The most distinctive feature of this site is a tryptophan, the only one in the target, which sits on a helical surface among greasy side chains, acids and a few bases. The target is a DUF2508 family protein from *Ligilactobacillus saerimneri*, and the binder is a minibinder of 65 residues. Every rise, fall or lack of change in affinity given below is a computational estimate, and the structures are computed too; nothing here was measured.

Target sequence: MTKAGEGTKKEPTAIGSNIKHLQEKYSTKIEDWELIAKAHKLAIDTFDEPRDEFEMKNNAVIVSRYKLALDKIVYYKRLLAEVTDE

Starting binder sequence: MKELLKFLLKLVQKFRETYKDGKEILDELIEILEKVIKNKKSYSKKEIKKIVEFVLDIVEEIADN

Predicted complex (target, then binder):
Amino acid sequence: MTKAGEGTKKEPTAIGSNIKHLQEKYSTKIEDWELIAKAHKLAIDTFDEPRDEFEMKNNAVIVSRYKLALDKIVYYKRLLAEVTDE
Amino acid sequence: MKELLKFLLKLVQKFRETYKDGKEILDELIEILEKVIKNKKSYSKKEIKKIVEFVLDIVEEIADN
Repeated sequence: MTKAGEGTKKEPTAIGSNIKHLQEKYSTKIEDWELIAKAHKLAIDTFDEPRDEFEMKNNAVIVSRYKLALDKIVYYKRLLAEVTDE
Repeated sequence: MKELLKFLLKLVQKFRETYKDGKEILDELIEILEKVIKNKKSYSKKEIKKIVEFVLDIVEEIADN
């Protein structure tokens, strides 16, 4: 005799609270990575410049880190959507 | 330059309030950024770039955990 499936949402205080904590966590990560991405973009624009190949390598690292931050934003937006769709 | 440094200061301040770990290093970053903002003439462009890169490294590490 299985009464599965009927209890998970009846008293949603604990389960609903866990979902809200994940939503808040992922939203916070999105905000933070957006700020990090903006900081990298602003740094790229502020320190325009590389005048030789060694400076170009350093700027490539900053640009790579900017792209990583954009990937993090996409990742956490996907996680937020998955938790919210349930 | 001033726009970047002020943006970083606000970012670090937000992280200091958001994350439980790393408050001491974040407080140090705030102090450094405030000093650079107040005394920009005392820092070369290369020195400021290194400070910015250090700040970005720390906040990335905190956000990644």

In the starting model, the target's W33 was touched by E60 and A63 of the binder's helix 3. Nearby, binder F15, on helix 1, packed on target D32 and I36, and binder Y19, in the loop after that helix, hydrogen-bonded to D32. Further along, helix 1 laid L4, F7 and L11 against a greasy strip of the target running from L35 through A39, L42 and A43 to F47. Helix 3 met the other side of F47 with K49 and V52, and reached H40 with L56. Charged pairs framed the site: binder K14 with target E31 and D32, binder D57 and E60 with R65, and binder D64 with K72. The starting design was the first template. Each mutant was compared with the template of the moment and replaced it only if its predicted affinity was higher.

## Mutant 1: L4I + K45Y

Mutations L4I on helix 1 and K45Y on helix 3 left predicted affinity about level, and the template was kept. L4 had packed on target L42, A43, T46 and F47. I4 stayed greasy but shifted its contacts, gaining A39 and losing T46 and F47. At the other position, K45 had made only marginal contact with F47, whereas Y45 packed on both F47 and E49. The binder's M1 also lost its contact with T46. The new aromatic contact at 45 may have offset what was lost around position 4, but the pair was not separated.

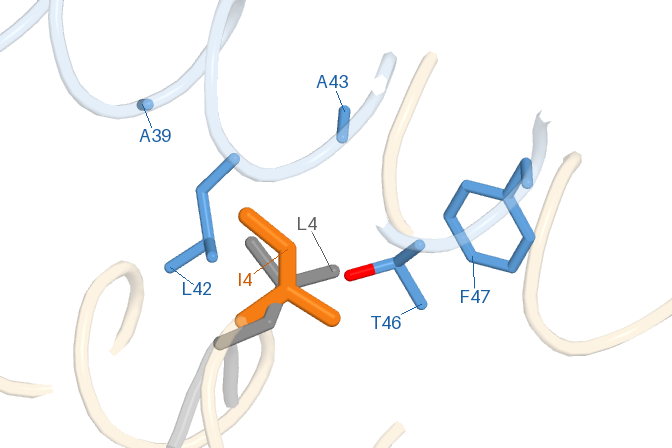
Close-up of L4I, with the old side chain in gray, the new one in orange and target residues A39, L42, A43, T46 and F47 in blue. In every panel, a dashed line is a polar contact in that particular model; some don't hold up in repeat predictions, and the text doesn't count them.

## Mutant 2: K45R + K49R

With K45R and K49R, both on helix 3, predicted affinity rose, and this mutant became the template. K45 had scarcely met the target. R45 formed a salt bridge with target E55, hydrogen-bonded to the backbone of E49, and packed on E55 and R51, although its charge lay close to the like charge of R51. K49 had packed on F47 and hydrogen-bonded to N59. R49 kept both contacts and added packing on F54, E55 and N58, a hydrogen bond to N58 and a salt bridge with E55. Nearby, the binder's K46 gained a salt bridge with D52. Both mutations preserved positive charge, so the likely benefit came from arginine's larger side chain, which engaged more of this acidic, polar patch. The share owed to each arginine is unknown.

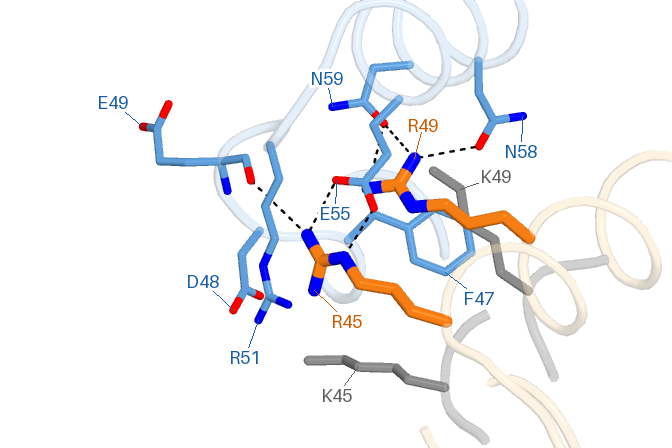
Close-up of K49R and K45R with target residues F47, D48, E49, R51, E55, N58 and N59.

## Mutant 3: K46E + D64Q

K46E and D64Q, two mutations on helix 3, produced no real change in predicted affinity, so the template stood. K46 had formed a salt bridge with target D52 and packed on F54; E46 held no lasting contact with the target. D64 had paired with K72, while Q64 gave up that salt bridge and packed on W33 instead. The binder's R49 also lost its salt bridge with E55 and its contacts with N58, although F7 and L56 each gained a greasy contact, with L35 and A39 respectively. The contact losses looked larger than the predicted effect. One reading is that the charged pairs at 46 and 64 contributed little in this model.

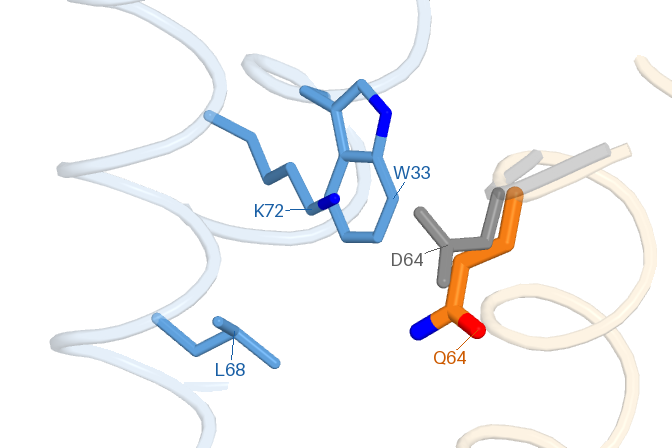
Close-up of D64Q with target residues W33, L68 and K72.

## Mutant 4: F7M + L56Y

Predicted affinity fell when F7M on helix 1 was combined with L56Y on helix 3, and the template was retained. M7 touched the same target residues as F7 had: K38, A39 and L42. L56 had packed on H40; Y56 kept that contact, added A39 and hydrogen-bonded to A39's backbone. Elsewhere, the binder's E3 lost L42 and E60 lost its packing on H40, while L11 gained I36. These contacts do not explain the decline. The mutated positions kept or extended their own contacts, and nothing in the model shows which mutation was responsible.

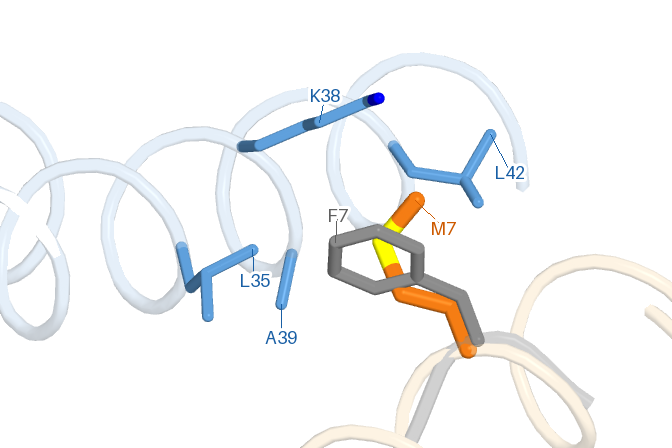
Close-up of F7M with target residues L35, K38, A39 and L42.

## Mutant 5: L4E + A63Y

L4E on helix 1 together with A63Y near the end of helix 3 caused a large fall in predicted affinity. The template did not change. L4 had packed on target L42, A43, T46 and F47, and E4 retained only L42. A63, a small residue beside W33, had also made a backbone hydrogen bond to K29. Y63 lost that bond, though it packed on D32 and W33 and hydrogen-bonded to W33. A negative charge in the greasy patch around L42 and F47 probably carried a heavy cost, but the bulky tyrosine arrived in the same mutant and cannot be cleared of blame.

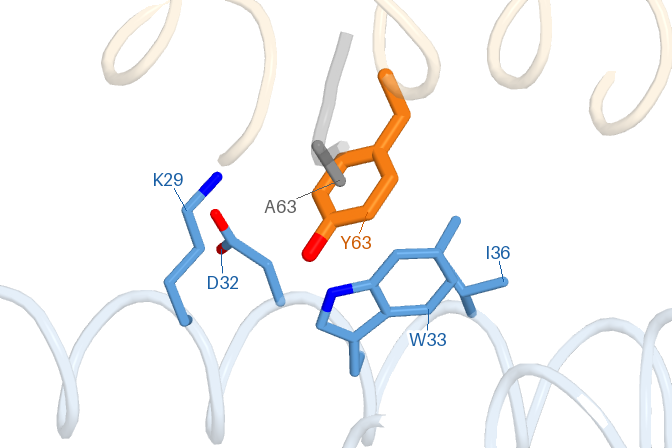
Close-up of A63Y with target residues K29, D32, W33 and I36.

## Mutant 6: R45L + K46E

R45L and K46E, neighbors on helix 3, lowered predicted affinity, and the template carried on. R45 had bonded to target E55 through a salt bridge and to the backbone of E49 through a hydrogen bond, while also packing on R51 and E55. L45 packed only on F47. K46 had paired with D52 and touched F54, and E46 again made no lasting contact. The binder's R49 lost its packing and salt bridge with E55 as well. K46E had already appeared in a mutant with unchanged predicted affinity, which makes the loss of positive charge at 45 the likelier cause, though not a proven one.

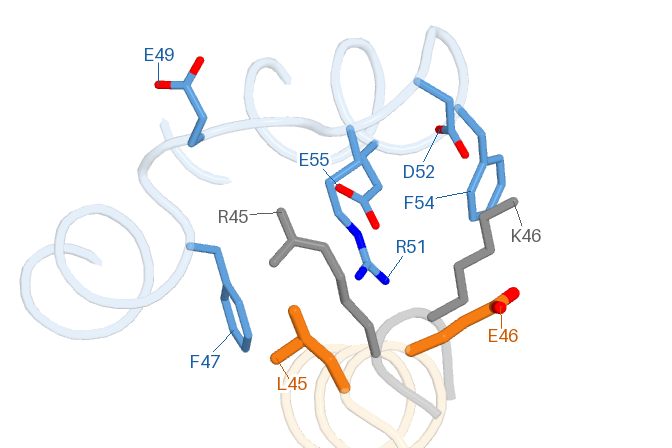
Close-up of R45L and K46E with target residues F47, E49, R51, D52, F54 and E55.

## Mutant 7: F7L + L11I

Two conservative mutations on helix 1, F7L and L11I, left predicted affinity essentially where it was, with no change of template. L7 packed on target K38, A39 and L42, just as F7 had. I11 kept the single contact with L35 that L11 had made. The only other difference was at the binder's R49, which no longer packed on N58. The result fits a surface that needs greasy side chains at 7 and 11 but does not depend strongly on their exact shape.

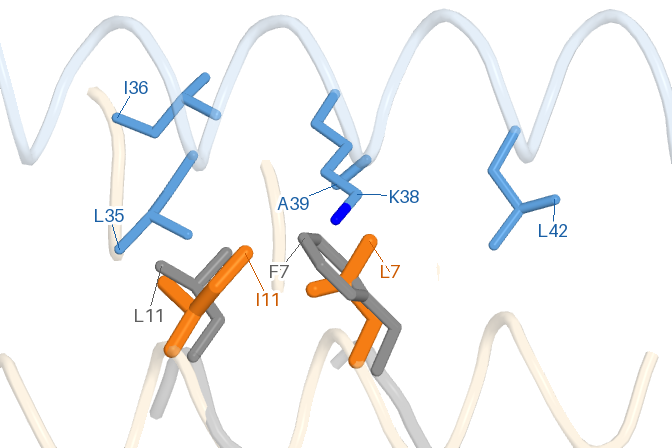
Close-up of F7L and L11I with target residues L35, I36, K38, A39 and L42.

## Mutant 8: R45P + V52T

R45P and V52T, both on helix 3, brought predicted affinity down, leaving the template in place. P45 lost every polar and charged contact R45 had made with E49 and E55, along with the packing on R51, and only grazed F47. V52 had packed on F47; T52 made no more than marginal contact with A43 and F47. Around them, the binder's K46 lost F54, and R49 lost its salt bridge with E55 and its hydrogen bond to N58. As with leucine at this position, removing the positive charge at 45 probably hurt, but the more polar threonine may have contributed.

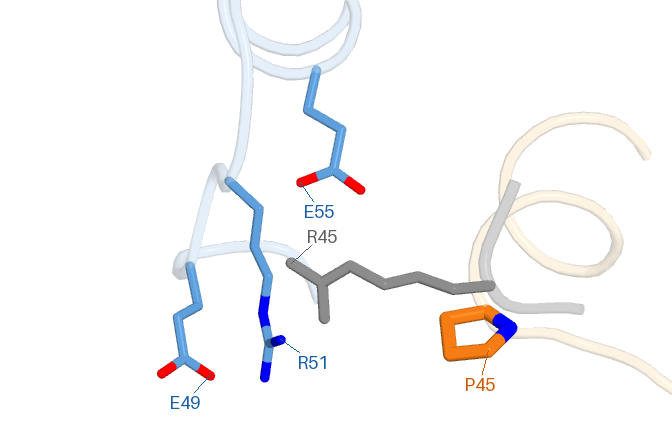
Close-up of R45P with target residues E49, R51 and E55.

## Mutant 9: E60A + A63G

Trimming helix 3 with E60A and A63G did not shift predicted affinity appreciably, and the template remained. E60 had been busy: it packed on target W33, I36, H40 and R65, hydrogen-bonded to H40 and formed a salt bridge with R65. A60 kept only W33. G63 lost the packing on W33 but made backbone hydrogen bonds to both K29 and W33. The binder's R49 lost its salt bridge with E55, while L56 gained A39 and E53 gained N58. So many lost contacts might have been expected to matter, and the small gains do not clearly account for the neutral result.

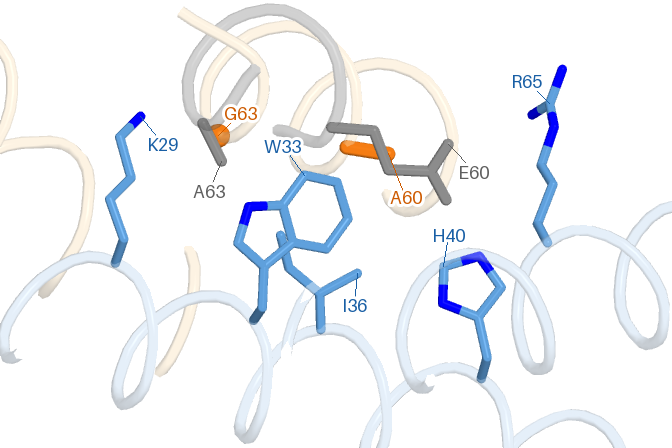
Close-up of E60A and A63G with target residues K29, W33, I36, H40 and R65.

## Mutant 10: R49H + E53I

R49H and E53I, one turn apart on helix 3, kept predicted affinity about even with the template, which was not replaced. H49 still packed on target F47, F54, E55 and N58 and still hydrogen-bonded to N59, but it lost the salt bridge with E55 and the hydrogen bond to N58. E53 had hydrogen-bonded to N58; I53 instead packed on N58 and I62. Elsewhere, F7 regained L35 and L56 gained A39, while V59 and E60 both lost I36. Histidine, being aromatic and polar, may have preserved enough of arginine's role at 49, with the greasy contact from I53 possibly helping.

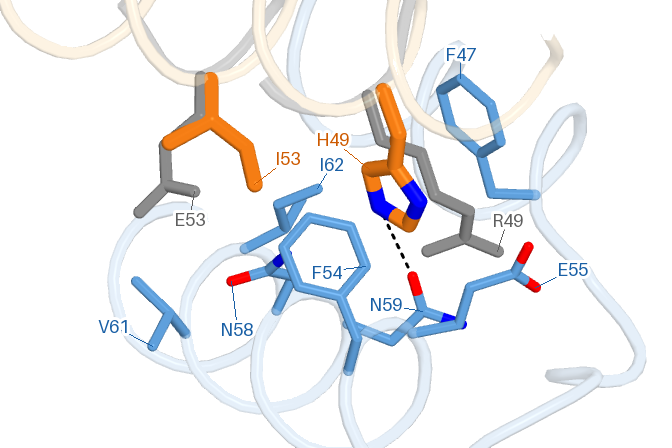
Close-up of R49H and E53I with target residues F47, F54, E55, N58, N59, V61 and I62.

## Mutant 11: Y19H + V52H

For Y19H in the loop after helix 1 and V52H on helix 3, predicted affinity climbed, and this mutant became the new template. Y19 had packed on target D32 and hydrogen-bonded to it; H19 kept the hydrogen bond but not the packing. V52 had packed on F47. H52 left F47, packed on H40 and A43, and hydrogen-bonded to H40. The binder's I48 took up packing on F47, and L56 gained I36 and A39. There were losses too, including K14's salt bridges with E31 and D32. The likeliest gain came from placing a polar aromatic residue beside H40, where valine could offer no side-chain hydrogen bond, but the contribution of H19 was not isolated.

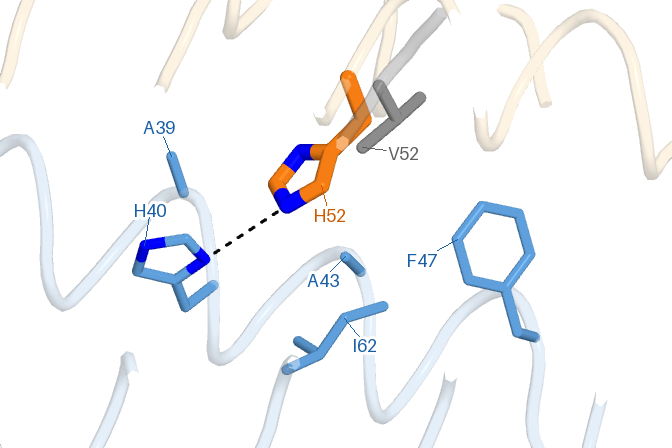
Close-up of V52H with target residues A39, H40, A43, F47 and I62.

## Mutant 12: L8I + I48Q

L8I on helix 1 and I48Q on helix 3 sent predicted affinity down steeply, so the template was unchanged. In the template, L8 only brushed target A39, whereas I48 packed on F47. The model could not place this mutant reliably on the target, so its new contacts cannot be read. Glutamine is polar and poorly suited to greasy F47, which makes I48Q a plausible cause, but L8I was present too.

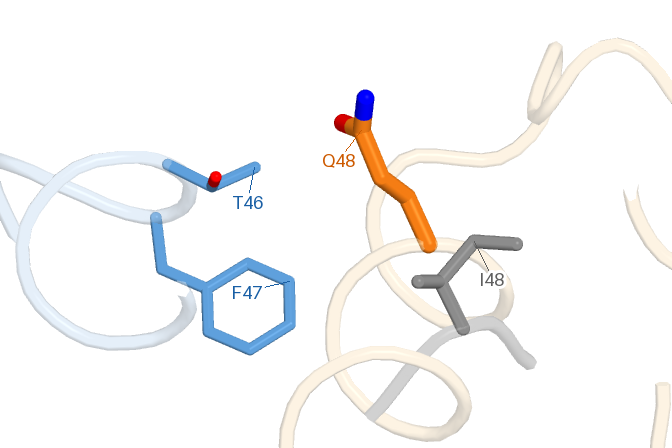
Close-up of I48Q, with the mutant laid onto the earlier design's pose, and target residues T46 and F47.

## Mutant 13: R49V + E60D

R49V and E60D on helix 3 reduced predicted affinity, and the template held its place. R49 had packed on target F47, E55 and N58, formed a salt bridge with E55 and hydrogen-bonded to N58 and N59. V49 kept only the packing on F47 and N58. The shorter D60 preserved the salt bridge with R65 and the contact with W33, but lost I36 and the hydrogen bond to H40. The binder's R45 also gave up its hydrogen bond to the backbone of E49. Since E60A had been part of a neutral mutant, the uncharged valine at 49 was the more likely source of the loss.

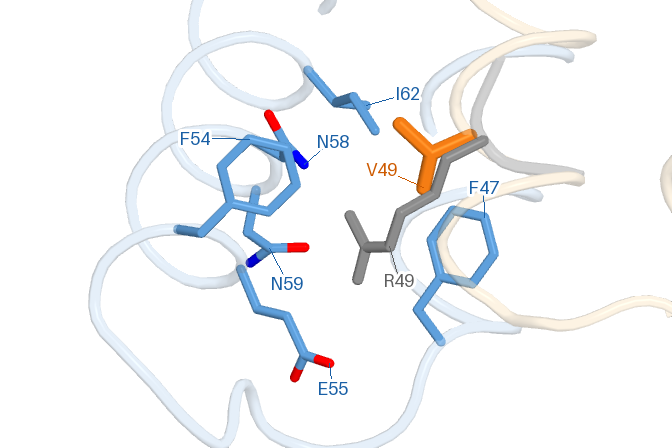
Close-up of R49V with target residues F47, F54, E55, N58, N59 and I62.

## Mutant 14: K14L + F15L

Predicted affinity stayed flat with K14L and F15L, adjacent mutations on helix 1, and the template was not replaced. K14 packed on target L35 and L14 did the same. F15 had packed on D32 and I36, while the smaller L15 made only slight contact with D32. At the far end of the binder, D64 gained a backbone hydrogen bond to K29 but lost W33. A greasy residue at 14 suited L35 as well as lysine did, and the model showed no clear penalty for the smaller side chain at 15.

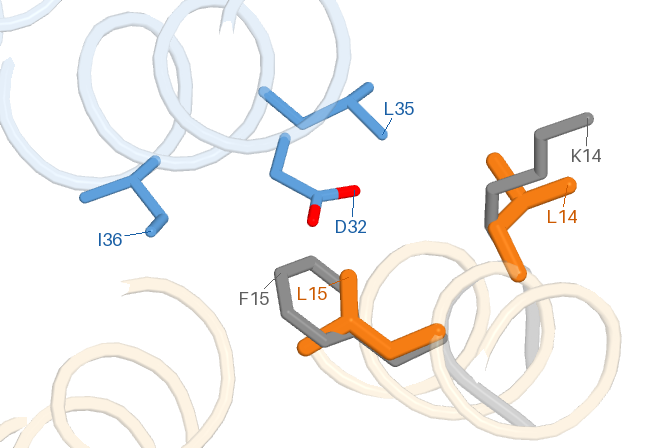
Close-up of F15L and K14L with target residues D32, L35 and I36.

## Mutant 15: E3K + V59A

E3K near the start of helix 1 and V59A on helix 3 made no appreciable difference to predicted affinity, and the template was kept. E3 had barely reached target L42, whereas K3 packed on it. V59 had packed on I36, and the smaller A59 still did. The binder's F15 also gained L35. With these contacts kept or slightly improved, a neutral result was unsurprising.

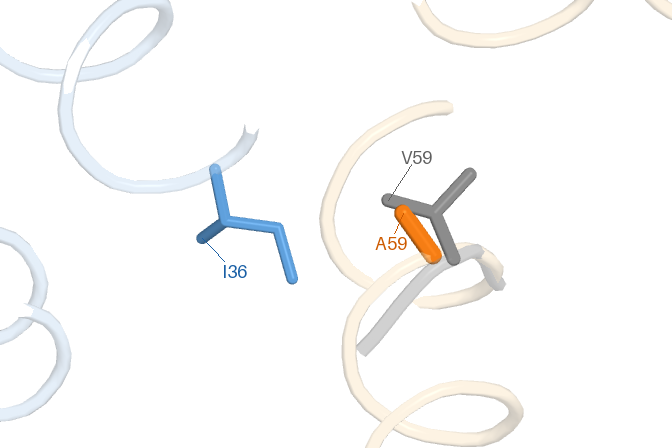
Close-up of V59A with target residue I36.

## Mutant 16: M1F + F15R

M1F at the start of the chain and F15R on helix 1 cost predicted affinity, and the template survived. M1 had packed on target T46 and F47, but F1 reached only T46. F15 had packed on D32 and I36; R15 kept D32, added a salt bridge with it and lost I36. The binder's H52 also stopped packing on H40. Loss of I36 alone is a weak explanation, because F15L lost it too in a neutral mutant. A positive charge beside greasy L35 and I36 may have been the problem, or M1F may have been.

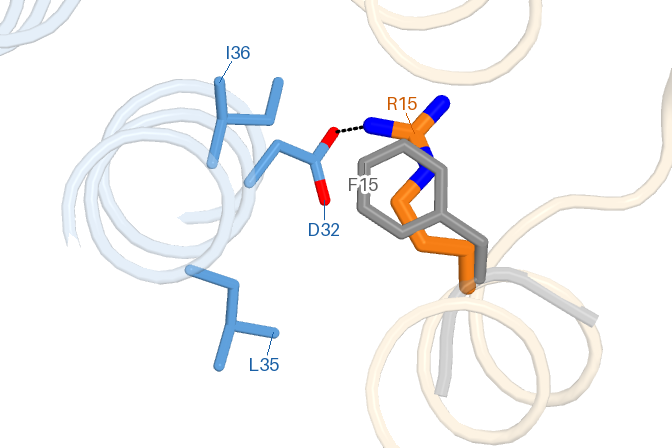
Close-up of F15R with target residues D32, L35 and I36.

## Mutant 17: R49M + H52W

R49M and H52W on helix 3 made predicted affinity drop, and the template stayed. M49 matched R49's packing on target F47, E55 and N58, but lost the salt bridge with E55 and the hydrogen bonds to N58 and N59. H52 had hydrogen-bonded to H40 and packed on H40 and A43; the larger W52 packed on A39 and A43 and left H40 altogether. K46 regained its salt bridge with D52, without rescuing the mutant. The loss of polar and charged partners at both positions probably explains the decline, in proportions that remain unknown.

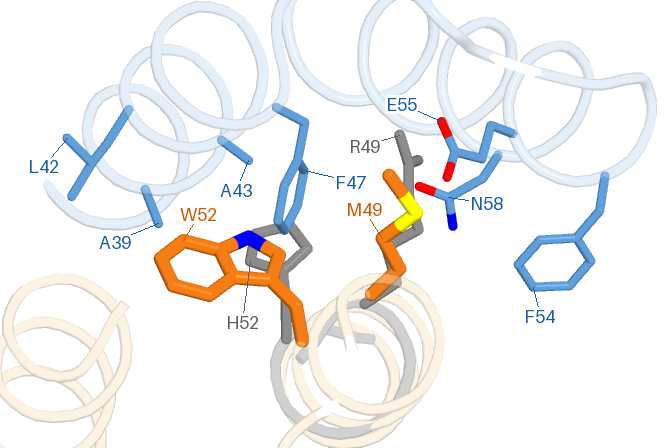
Close-up of R49M and H52W with target residues A39, L42, A43, F47, F54, E55 and N58.

## Mutant 18: L8A + D57N

L8A on helix 1 and D57N on helix 3 also pushed predicted affinity lower, so the template was left as it was. L8's slight contact with target A39 disappeared in A8. D57 had formed a salt bridge with R65, which the neutral N57 barely touched. The binder's M1 and L4 both lost F47, while R45 exchanged its hydrogen bond to the backbone of E49 for one to the backbone of T46 and gained a salt bridge with D48. The lost charge pairing with R65 is a reasonable explanation, but L8A may have shared in the effect.

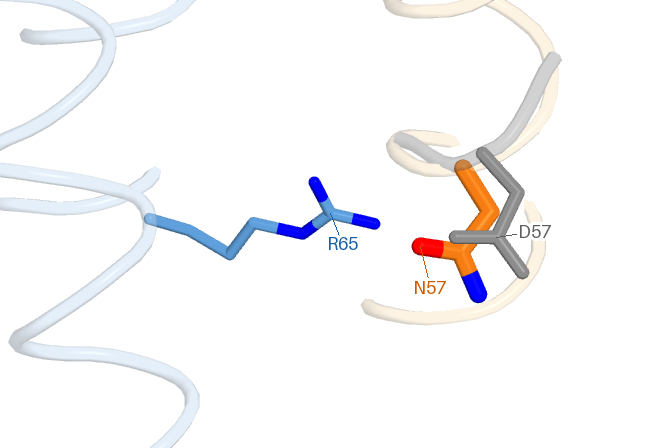
Close-up of D57N with target residue R65.

## Mutant 19: H19N + L56K

Under H19N in the loop and L56K on helix 3, predicted affinity fell sharply, and the template was again retained. H19 had hydrogen-bonded to target D32, and L56 had packed on I36, A39 and H40. No dependable placement on the target was obtained for this mutant, so the fate of those contacts is unknown. A charged lysine in place of leucine against I36 and A39 was probably unfavorable, though H19N could have added to the damage.

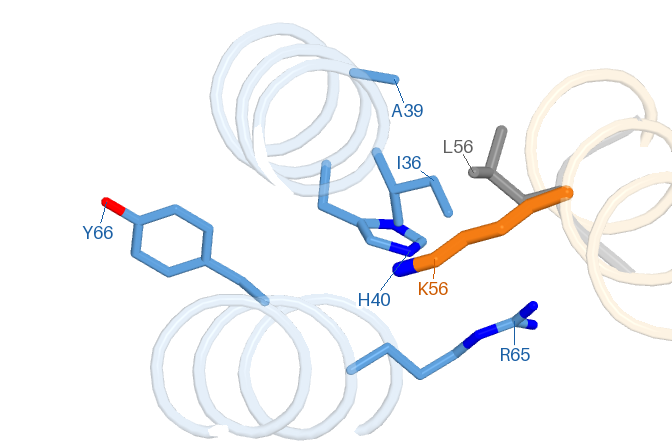
Close-up of L56K, with the mutant laid onto the earlier design's pose, and target residues I36, A39, H40, R65 and Y66.

## The final design

The best design overall was the template set by Y19H + V52H, which also carried K45R and K49R. Its predicted affinity was far above that of the starting design.

Final binder sequence: MKELLKFLLKLVQKFRETHKDGKEILDELIEILEKVIKNKKSYSRKEIRKIHEFVLDIVEEIADN

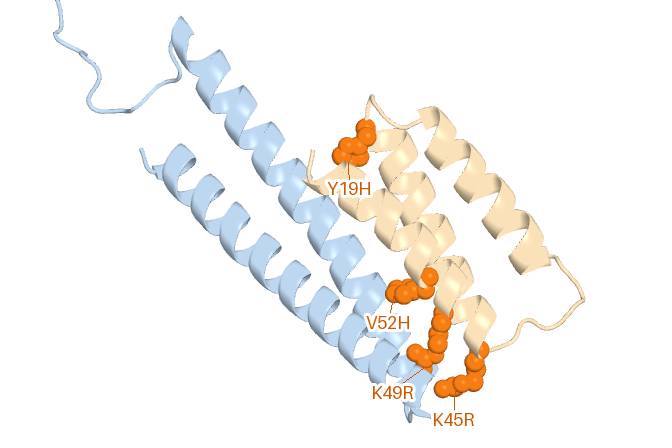
The whole final complex, with the target in pale blue, the binder in pale orange and the side chains that differ from the start shown as orange spheres.

## What this target wants from a binder

The predictions favored a greasy core with charged and polar contacts around it. On helix 1, positions 4, 7 and 11 faced the target's strip from L35 to F47. Leucine, isoleucine or phenylalanine served there in the template or in neutral mutants, while glutamate at 4 appeared in a mutant that fell sharply. On helix 3, I48 against F47 and L56 against I36, A39 and H40 were best left greasy: polar or charged replacements accompanied losses, as did tyrosine at 56.

The clearest polar demand came from target E55 and its neighbors E49, N58 and N59. Arginine at 45 and 49 was favored. Leucine or proline at 45, and valine or methionine at 49, all accompanied lower predicted affinity, although each came with a second mutation. Histidine at 49 was tolerated alongside E53I. At 52, histidine beside H40 was favored over valine, while threonine and tryptophan appeared in weaker mutants. An acid at 57 to meet R65 also seemed worth keeping.

Other positions were more forgiving. E60 could become alanine and A63 glycine in a single neutral mutant, despite their contacts with W33, but tyrosine at 63 was present in a mutant with a large loss. F15 tolerated leucine, whereas arginine there came with a decline. Overall, the predictions advise against placing charge in the greasy strip or removing positive charge opposite E55. Because every mutant carried two mutations, these remain preferences to test, not settled rules.